# Fitting a minibinder to a nattectin-like lectin

The site considered here, on the galactose-specific nattectin-like lectin of Doryrhamphus excisus, mixes aliphatic side chains with acidic, basic and neutral polar groups. A binder must bury the nonpolar surface while leaving the neighbouring charges either solvated or paired. All structures and effects on binding described below are computed predictions rather than measurements.

Target sequence: MAFDLHFVFLLYVMSGLLTGSQSQSDDDDHCPDGWTQLDKRCYIFKMEKREFSDAESVCRVLGGNLVSIHSALENAVVKELIRKGSAVFENTWIGLHDTVQEGDMMWTDGSPTDYTDYGDGEPNGDDCVEVQEKDEQWNDSKCNEEHSFLCAKDVN

Starting minibinder, 90 residues: MTLEEAFKADMERLGFEVEVKIEKRKEGTFVAITINGVNLEFLYRGDNSSEILDSALKRLDESGVFTDQQIIYILAKIALLLAEIKKANQ

Predicted starting complex, target first:
């Protein structure tokens, strides 16, 4: 069967979208003052300590969510942001929880749970997840504990 | 303290031997880094962090000088350096 101009046009549009995405860097692709930008994501460490739900609400007011983490590199960047944001590496809420159903871990931003970095003996049945000061690994904790937190959002 | 001095000091605290040069250019910011004798050079345009980090990963891995964990730490530090450069150019 012969390919028609419609098929060729669709391939061209797909190529243009990919090319356009790489060439669309401009002032609209920058994070607000006080946020750290990596590619198209913005991060901010919040030193004030809050319960998990309050921390998530603050992040949502700022236009994002508690941070989700999807790679070893992103995990290392998150740890560095915590370290730079506090004089001592603080216990820090991230967006992972199983408050809807025990054992079913979910990110508050709804992204896939495709990466974990739990410490030895974790998770242990508590509902909310933090990066622990003592070993800089993920630990589940009671959601009513008050911790520093890290927010993330997409640029703009 | 300059971005070069801060990056070098931070990396040396982790036990790496580092030289770094950062130079503003018309089309972006040129960065040259040597880590334990391994050379990285790139032009940061404010929107190409993923391209830079992928290239750096390949070069660090191909060198055979670093463990996987060291590579992850180096890439995290480069990512934060790029973020600081982007902020400085705003």
């Amino acid at each position: 069967m012969a390919f028609d101009l419609h098929f060729v046009f669709l391939l061209y549009v797909m190529s243009g979208l990919l090319t356009g995405s790489q060439s669309q860097s401009d002032d609209d692709d920058h994070c607000p003052d006080g946020w750290t930008q990596l590619d198209k994501r913005c991060y901010i460490f919040k030193m004030e300590k809050r319960e998990f739900s309050d921390a998530e609400s603050v992040c949502r007011v700022l236009g994002g969510n508690l941070v989700s983490i999807h790679s070893a590199l992103e995990n290392a960047v998150v740890k560095e942001l915590i370290r730079k944001g506090s004089a001592v590496f603080e216990n820090t809420w991230i967006g992972l929880h199983d408050t809807v159903q025990e054992g079913d871990m979910m990110w508050t931003d709804g992204s896939p749970t495709d990466y974990t970095d739990y410490g030895d003996g974790e998770p242990n049945g508590d509902d909310c997840v933090e990066v622990q000061e003592k070993d800089e690994q993920w630990n589940d904790s009671k959601c009513n504990e008050e911790h520093s937190f890290l927010c993330a959002k997409d640029v703009n | 303290m300059t971005l070069e001095e801060a990056f070098k000091a931070d990396m040396e605290r982790l036990g790496f031997e580092v030289e770094v040069k950062i130079e503003k250019r018309k089309e972006g910011t040129f960065v040259a880094i040597t880590i334990n004798g391994v050379n990285l050079e790139f032009l940061y345009r404010g929107d190409n962090s993923s391209e830079i980090l992928d290239s750096a990963l390949k070069r660090l891995d191909e060198s055979g000088v670093f463990t996987d964990q060291q590579i992850i730490y180096i890439l995290a530090k480069i990512a934060l350096l790029l973020a600081e450069i982007k902020k400085a150019n705003q």

The starting design engages mainly through its third helix. Its Ile72, Leu75, Ala76 and Leu80 rest against target Ala72, Leu73, Ala76 and Glu80, respectively, and its Lys77 forms a salt bridge with that glutamate. Each trial mutates the parent, meaning the best design so far, and is compared with it.

## The first strand and the third helix

Trial 1, E17D, is predicted to bind about as well as the parent. Neither acid at this position in the binder's first strand makes a lasting target contact, and the starting design is retained.

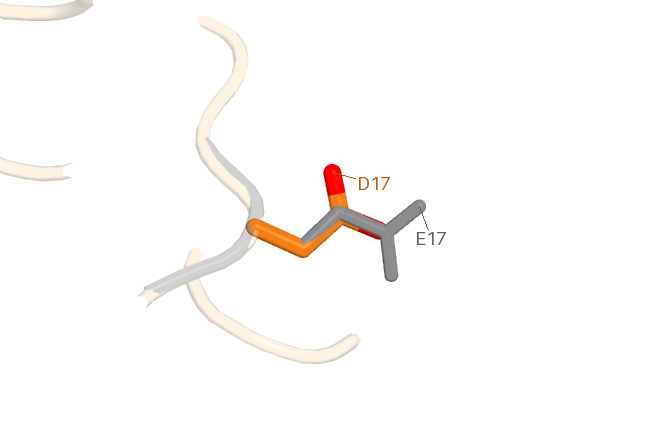
E17D, with the old binder laid onto the new pose, the old side chain gray and the new one orange; target residues, blue elsewhere, are too distant to draw. Throughout, dashed lines are the polar contacts of just the one model drawn; some don't hold up in repeat predictions, and the text doesn't count them.

In trial 2, A83G underperforms in silico. Binder Ala83, in the third helix, only grazes target Thr36, Gln37 and Leu38, yet the glycine variant cannot be placed reliably. Glycine may cost helical stability as well as this light contact.

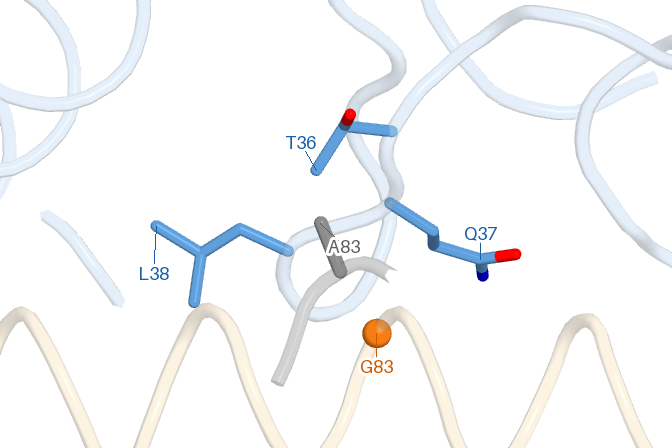
A83G beside target Thr36, Gln37 and Leu38.

Trial 3 combines K58E/A83K/A88E and is far inferior by the score, with no dependable binding mode. Of the binder residues replaced, only Ala83 reaches the target. Lysine might crowd the target strand there, but the accompanying charge changes prevent a firm attribution.

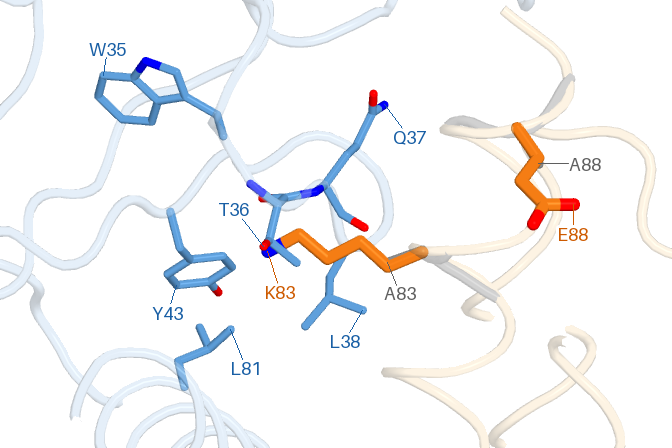
A83K and A88E laid onto the parent's pose, near target Trp35, Thr36, Gln37, Leu38, Tyr43 and Leu81.

With A79Y, trial 4 is predicted to bind far worse. Binder Ala79 lightly contacts target Leu38 and Val77, whereas the tyrosine variant finds no convincing position. The aromatic ring is probably too large for the space between the chains.

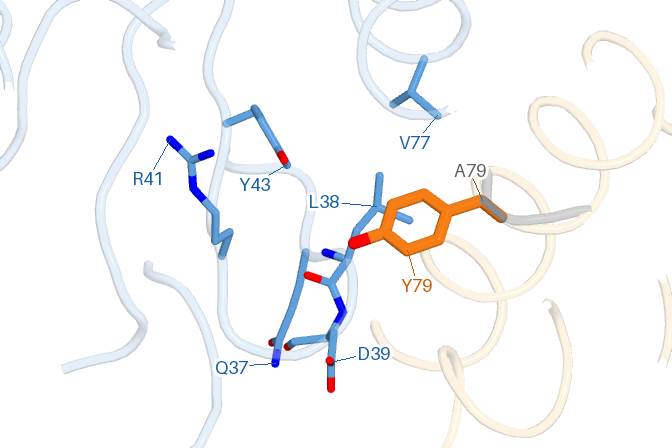
A79Y laid onto the parent's pose, with target residues including Leu38, Tyr43 and Val77.

Trial 5, A76G, is inferior by the score. The binder's Ala76 sits against the target's Ala76, and without its methyl group the docking becomes uncertain. Lost nonpolar contact and a more flexible helix are both plausible causes.

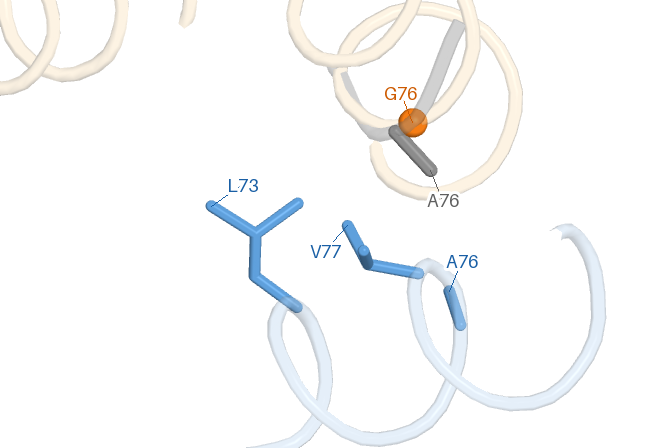
A76G laid onto the parent's pose, opposite target Leu73, Ala76 and Val77.

## The second and third helices and their surroundings

Trial 6 introduces E17D/S50K/A79V and outperforms the parent in silico by a wide margin. Binder Val79 packs against target Leu38 and Val77, which alanine only brushed, suggesting that a small branched side chain fills this space. In the second helix, Ser50's hydrogen bond to target Asp39 gives way to one from Lys50 to the backbone of target Leu17. Binder Asp17 has no steady partner.

The binder also shifts. Its Glu84 gains a salt bridge to target Lys84, while its Lys86 and Gln90 leave target Gln37 and His30. Like charges approach too, binder Asp10 nearing target Glu80 and binder Lys77 nearing target Arg83. This trial alone cannot apportion the gain, and all three mutations pass into the new parent.

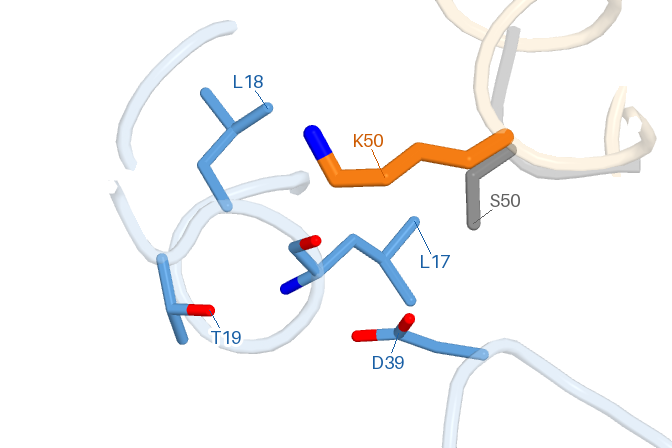
S50K, with the old binder laid onto the new pose, near target Leu17, Leu18, Thr19 and Asp39.

For A76L, in trial 7, predicted binding is far worse. Binder Ala76 now fits against target Ala76 and Val77, and leucine leaves the complex without a reliable arrangement. Together with the glycine result, this suggests room for a methyl group and little more.

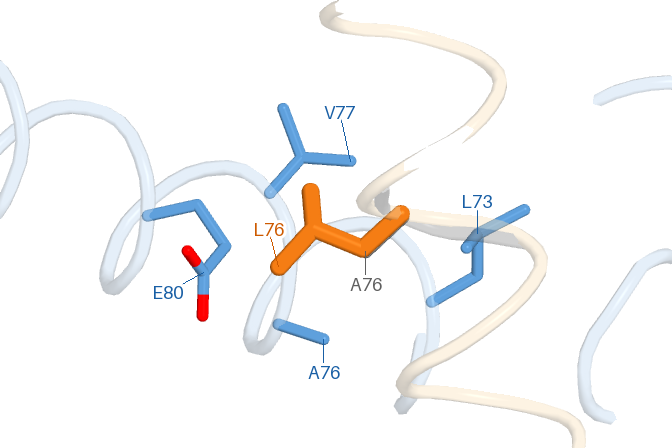
A76L laid onto the parent's pose, facing target Leu73, Ala76, Val77 and Glu80.

Trial 8, the reversion D17E, is level with the parent by the score. Binder position 17 again lacks a stable contact, although elsewhere Asp47 meets target Asp27 and Lys50 loses its bond to target Leu17. E17D therefore seems incidental to the earlier gain, but Asp17 stays.

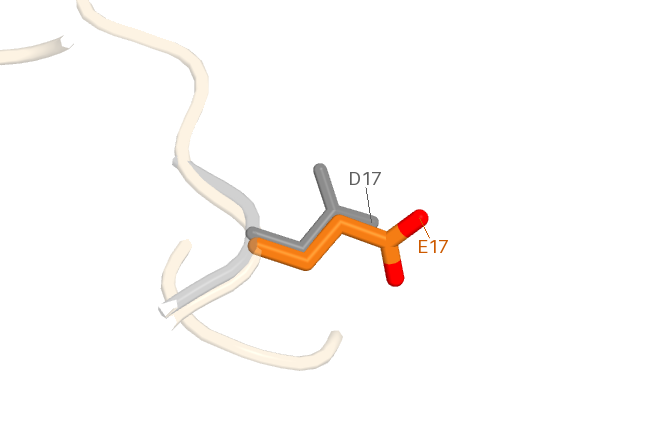
D17E, with no target residue near enough to draw.

In trial 9, G46N/K50S/D61E underperforms in silico. Binder loop position 46 has no steady partner before or after. Ser50 gives up the bond to the target backbone for glancing contacts with target Leu17, Ser21 and Asp39. In the same helix, Glu61 keeps Asp61's contact with target Leu10 but loses its hydrogen bond to target His6. These effects cannot be separated here.

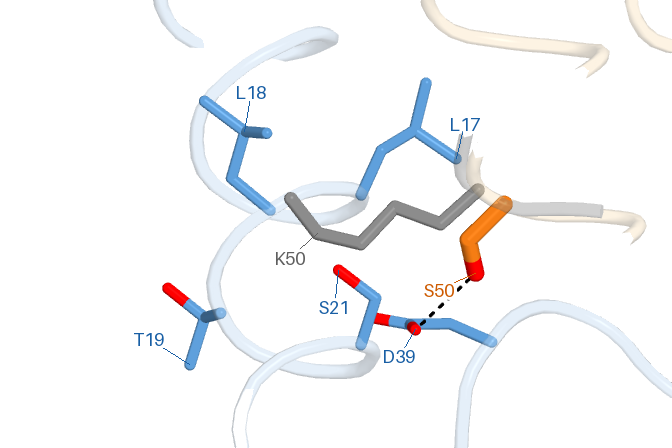
K50S among target Leu17, Leu18, Thr19, Ser21 and Asp39.

Trial 10, I72M, is predicted to bind worse. Binder Ile72 lies against target Val13 and Ala72, and methionine keeps both while also reaching target Phe9, Leu73 and Ala76. The broader contact does not explain the decline, though ordering a flexible side chain may carry a cost.

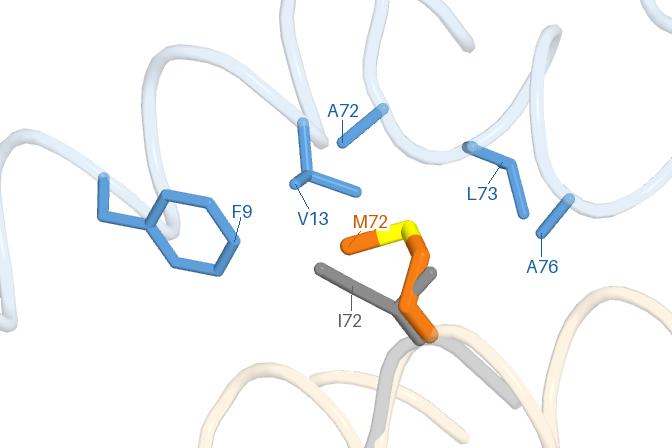
I72M with target Phe9, Val13, Ala72, Leu73 and Ala76.

K50S alone, in trial 11, performs about the same in silico. The binder exchanges its hydrogen bond to the backbone of target Leu17 for one to target Asp39. Either polar residue apparently serves, and the parent keeps Lys50.

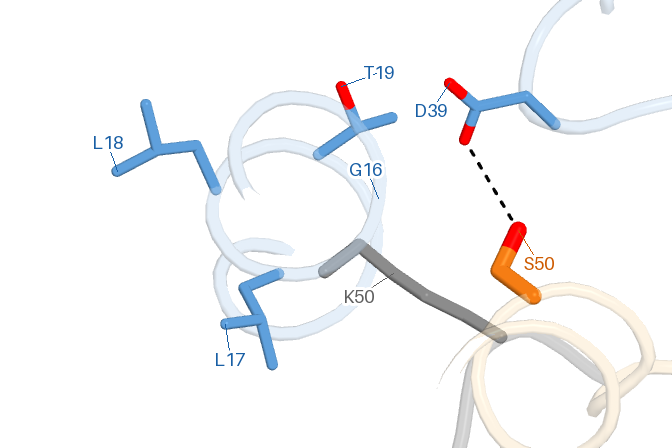
K50S near target Gly16, Leu17, Leu18, Thr19 and Asp39.

Trial 12 isolates D61E, which is superior by the score and enters the parent. Binder Asp61 bonds to target His6 and touches target Leu10, whereas Glu61 holds no persistent contact, so the contacts do not account for the gain. The loss in trial 9 now points to G46N or to the mutations acting together.

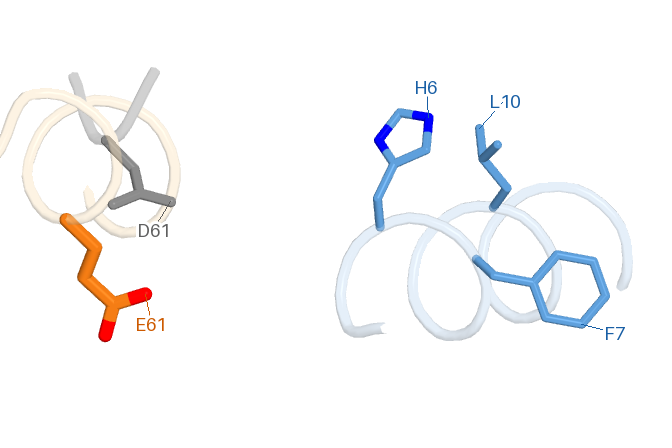
D61E beside target His6, Phe7 and Leu10.

With G46D/K58E/K77L, trial 13 is predicted to bind far worse. Binder Leu77 still lies against target Glu80 but cannot form lysine's salt bridge, and binder Arg13 pairs with that acid instead. The like-charge approach to target Arg83 also disappears. Asp46 loses glycine's slight contact with target Asp29, and binder position 58 remains unengaged. Losing the original ion pair and adding negative charge near an acidic surface could both matter, but neither is isolated.

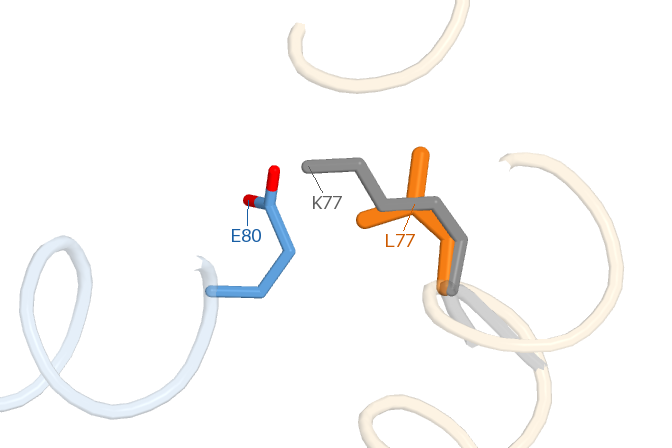
K77L opposite target Glu80, with the old binder laid onto the new pose.

Trial 14, L53A/K58R/Q90I, greatly underperforms in silico and yields no trustworthy placement. In the parent, Leu53 skims target Leu38, Lys58 has no steady partner, and the terminal Gln90 hydrogen-bonds to target Asp33. Isoleucine's side chain cannot make that bond, and alanine may loosen packing around the second helix, but the responsibility remains unresolved.

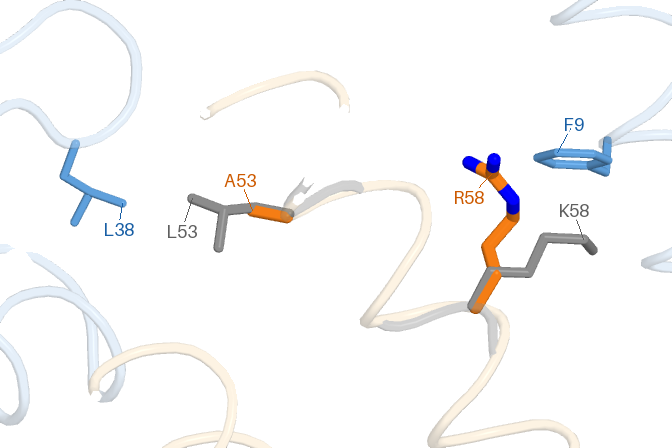
L53A and K58R laid onto the parent's pose, with target Phe9 and Leu38.

## The aliphatic patch and an outlying loop

The reversion V79A, trial 15, is far inferior by the score. Binder Val79 rests on target Val77, whereas the alanine variant docks differently, with Ala79 just reaching target Glu80. This supports valine as a major source of the gain in trial 6. Alanine appears too small here and tyrosine too large.

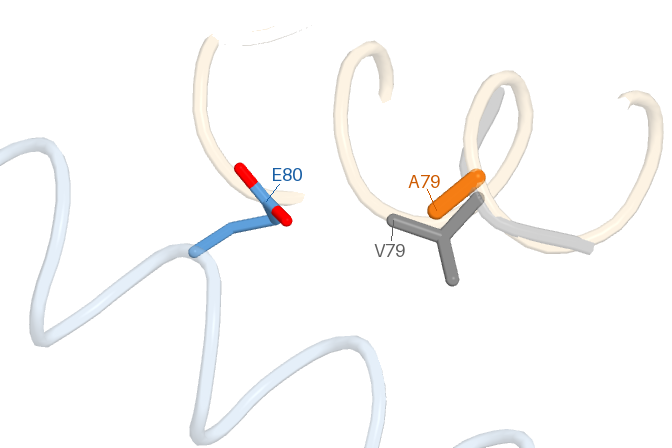
V79A near target Glu80, with the old binder laid onto the new pose.

In trial 16, L75I leaves predicted binding essentially unchanged. Binder Ile75 meets target Leu73 more fully than leucine does. The binder's Ile72 also reaches that residue, and its Asp47 and Ser49 gain backbone hydrogen bonds with target Asp29. These additions bring no clear advantage, so Leu75 remains.

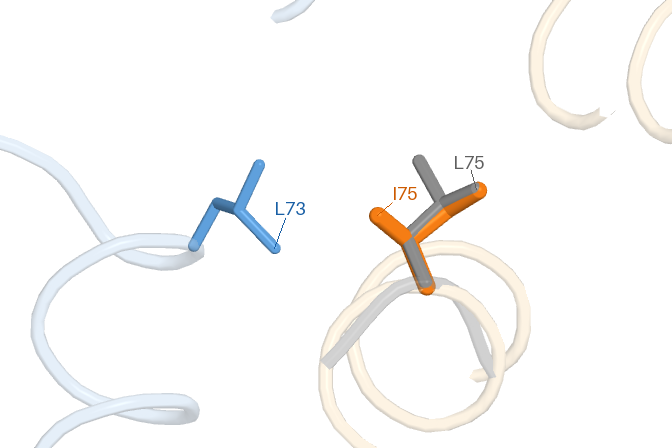
L75I against target Leu73, with the old binder laid onto the new pose.

Trial 17, L75F, underperforms severely in silico. Where binder Leu75 only grazes target Leu73, phenylalanine presses on target Leu38, Leu73 and Val77, and the binder moves. Since isoleucine is tolerated, the larger ring probably pushes the helix out of its preferred fit.

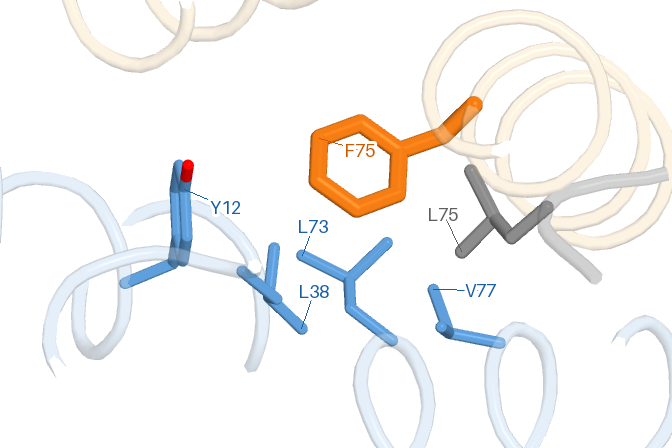
L75F among target Tyr12, Leu38, Leu73 and Val77.

Trial 18, L14P, is predicted to bind better and is carried forward. Neither residue at this binder loop position contacts the target steadily, but the pose shifts and binder Asp10 no longer lies close to target Glu80. Proline may help indirectly, by constraining the loop and easing that repulsion.

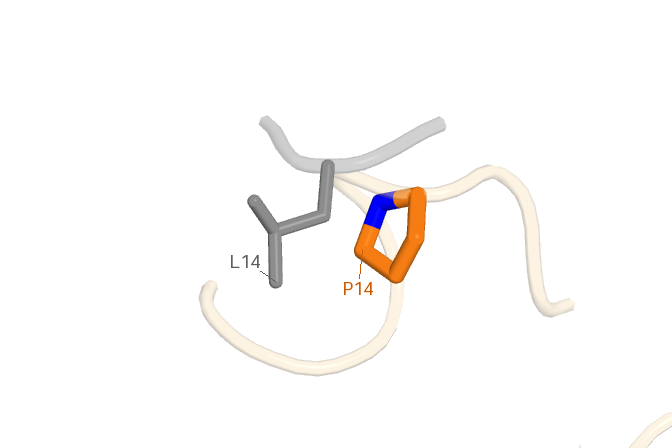
L14P, with no target residue close enough to show.

## The interface as a whole

The design from trial 18 is the best overall. It carries L14P/E17D/S50K/D61E/A79V, has a confidently modelled interface, and is predicted to bind far better than the start.

Final sequence: MTLEEAFKADMERPGFDVEVKIEKRKEGTFVAITINGVNLEFLYRGDNSKEILDSALKRLEESGVFTDQQIIYILAKIVLLLAEIKKANQ

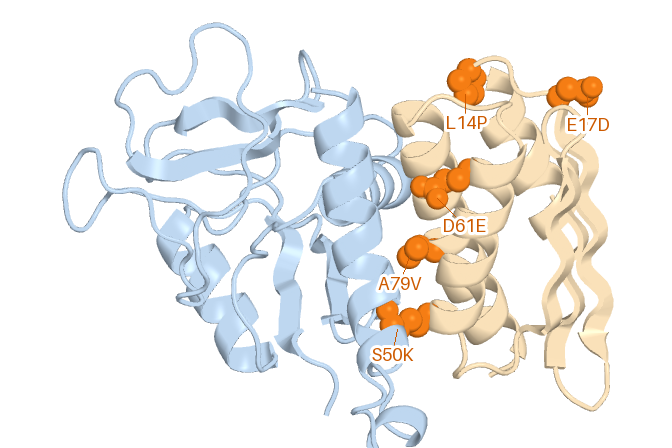
The final complex, with the target pale blue, the binder pale orange and side chains that differ from the start shown as orange spheres.

The predictions favor a binder helix whose aliphatic side chains are closely sized to the target helix spanning Ala72 to Lys84. The clearest preferences are valine at binder position 79, against target Val77, and alanine at 76, against target Ala76 and Val77. Alanine also suits position 83 beside target Thr36, isoleucine is preferred to methionine at 72, and leucine or isoleucine serves at 75. Binder Leu80, never varied, covers target Glu80, Leu81 and Lys84.

Around this core, the favored model has salt bridges from binder Lys77 and Glu84 to target Glu80 and Lys84, and hydrogen bonds from binder Lys86 and Gln90 to target His30 and Asp33, though none is tested alone. The second helix adds Lys50 and Asp54 against target Gly16 and Leu17, with serine also tolerated at 50. Binder Glu61 and Pro14 are favored without steady target contact. The predictions argue against glycine at 76 or 83, leucine at 76 and aromatic rings at 75 or 79, and more tentatively against placing acids near the target's own. On this surface, a side chain that touches more of the target does not necessarily improve predicted binding.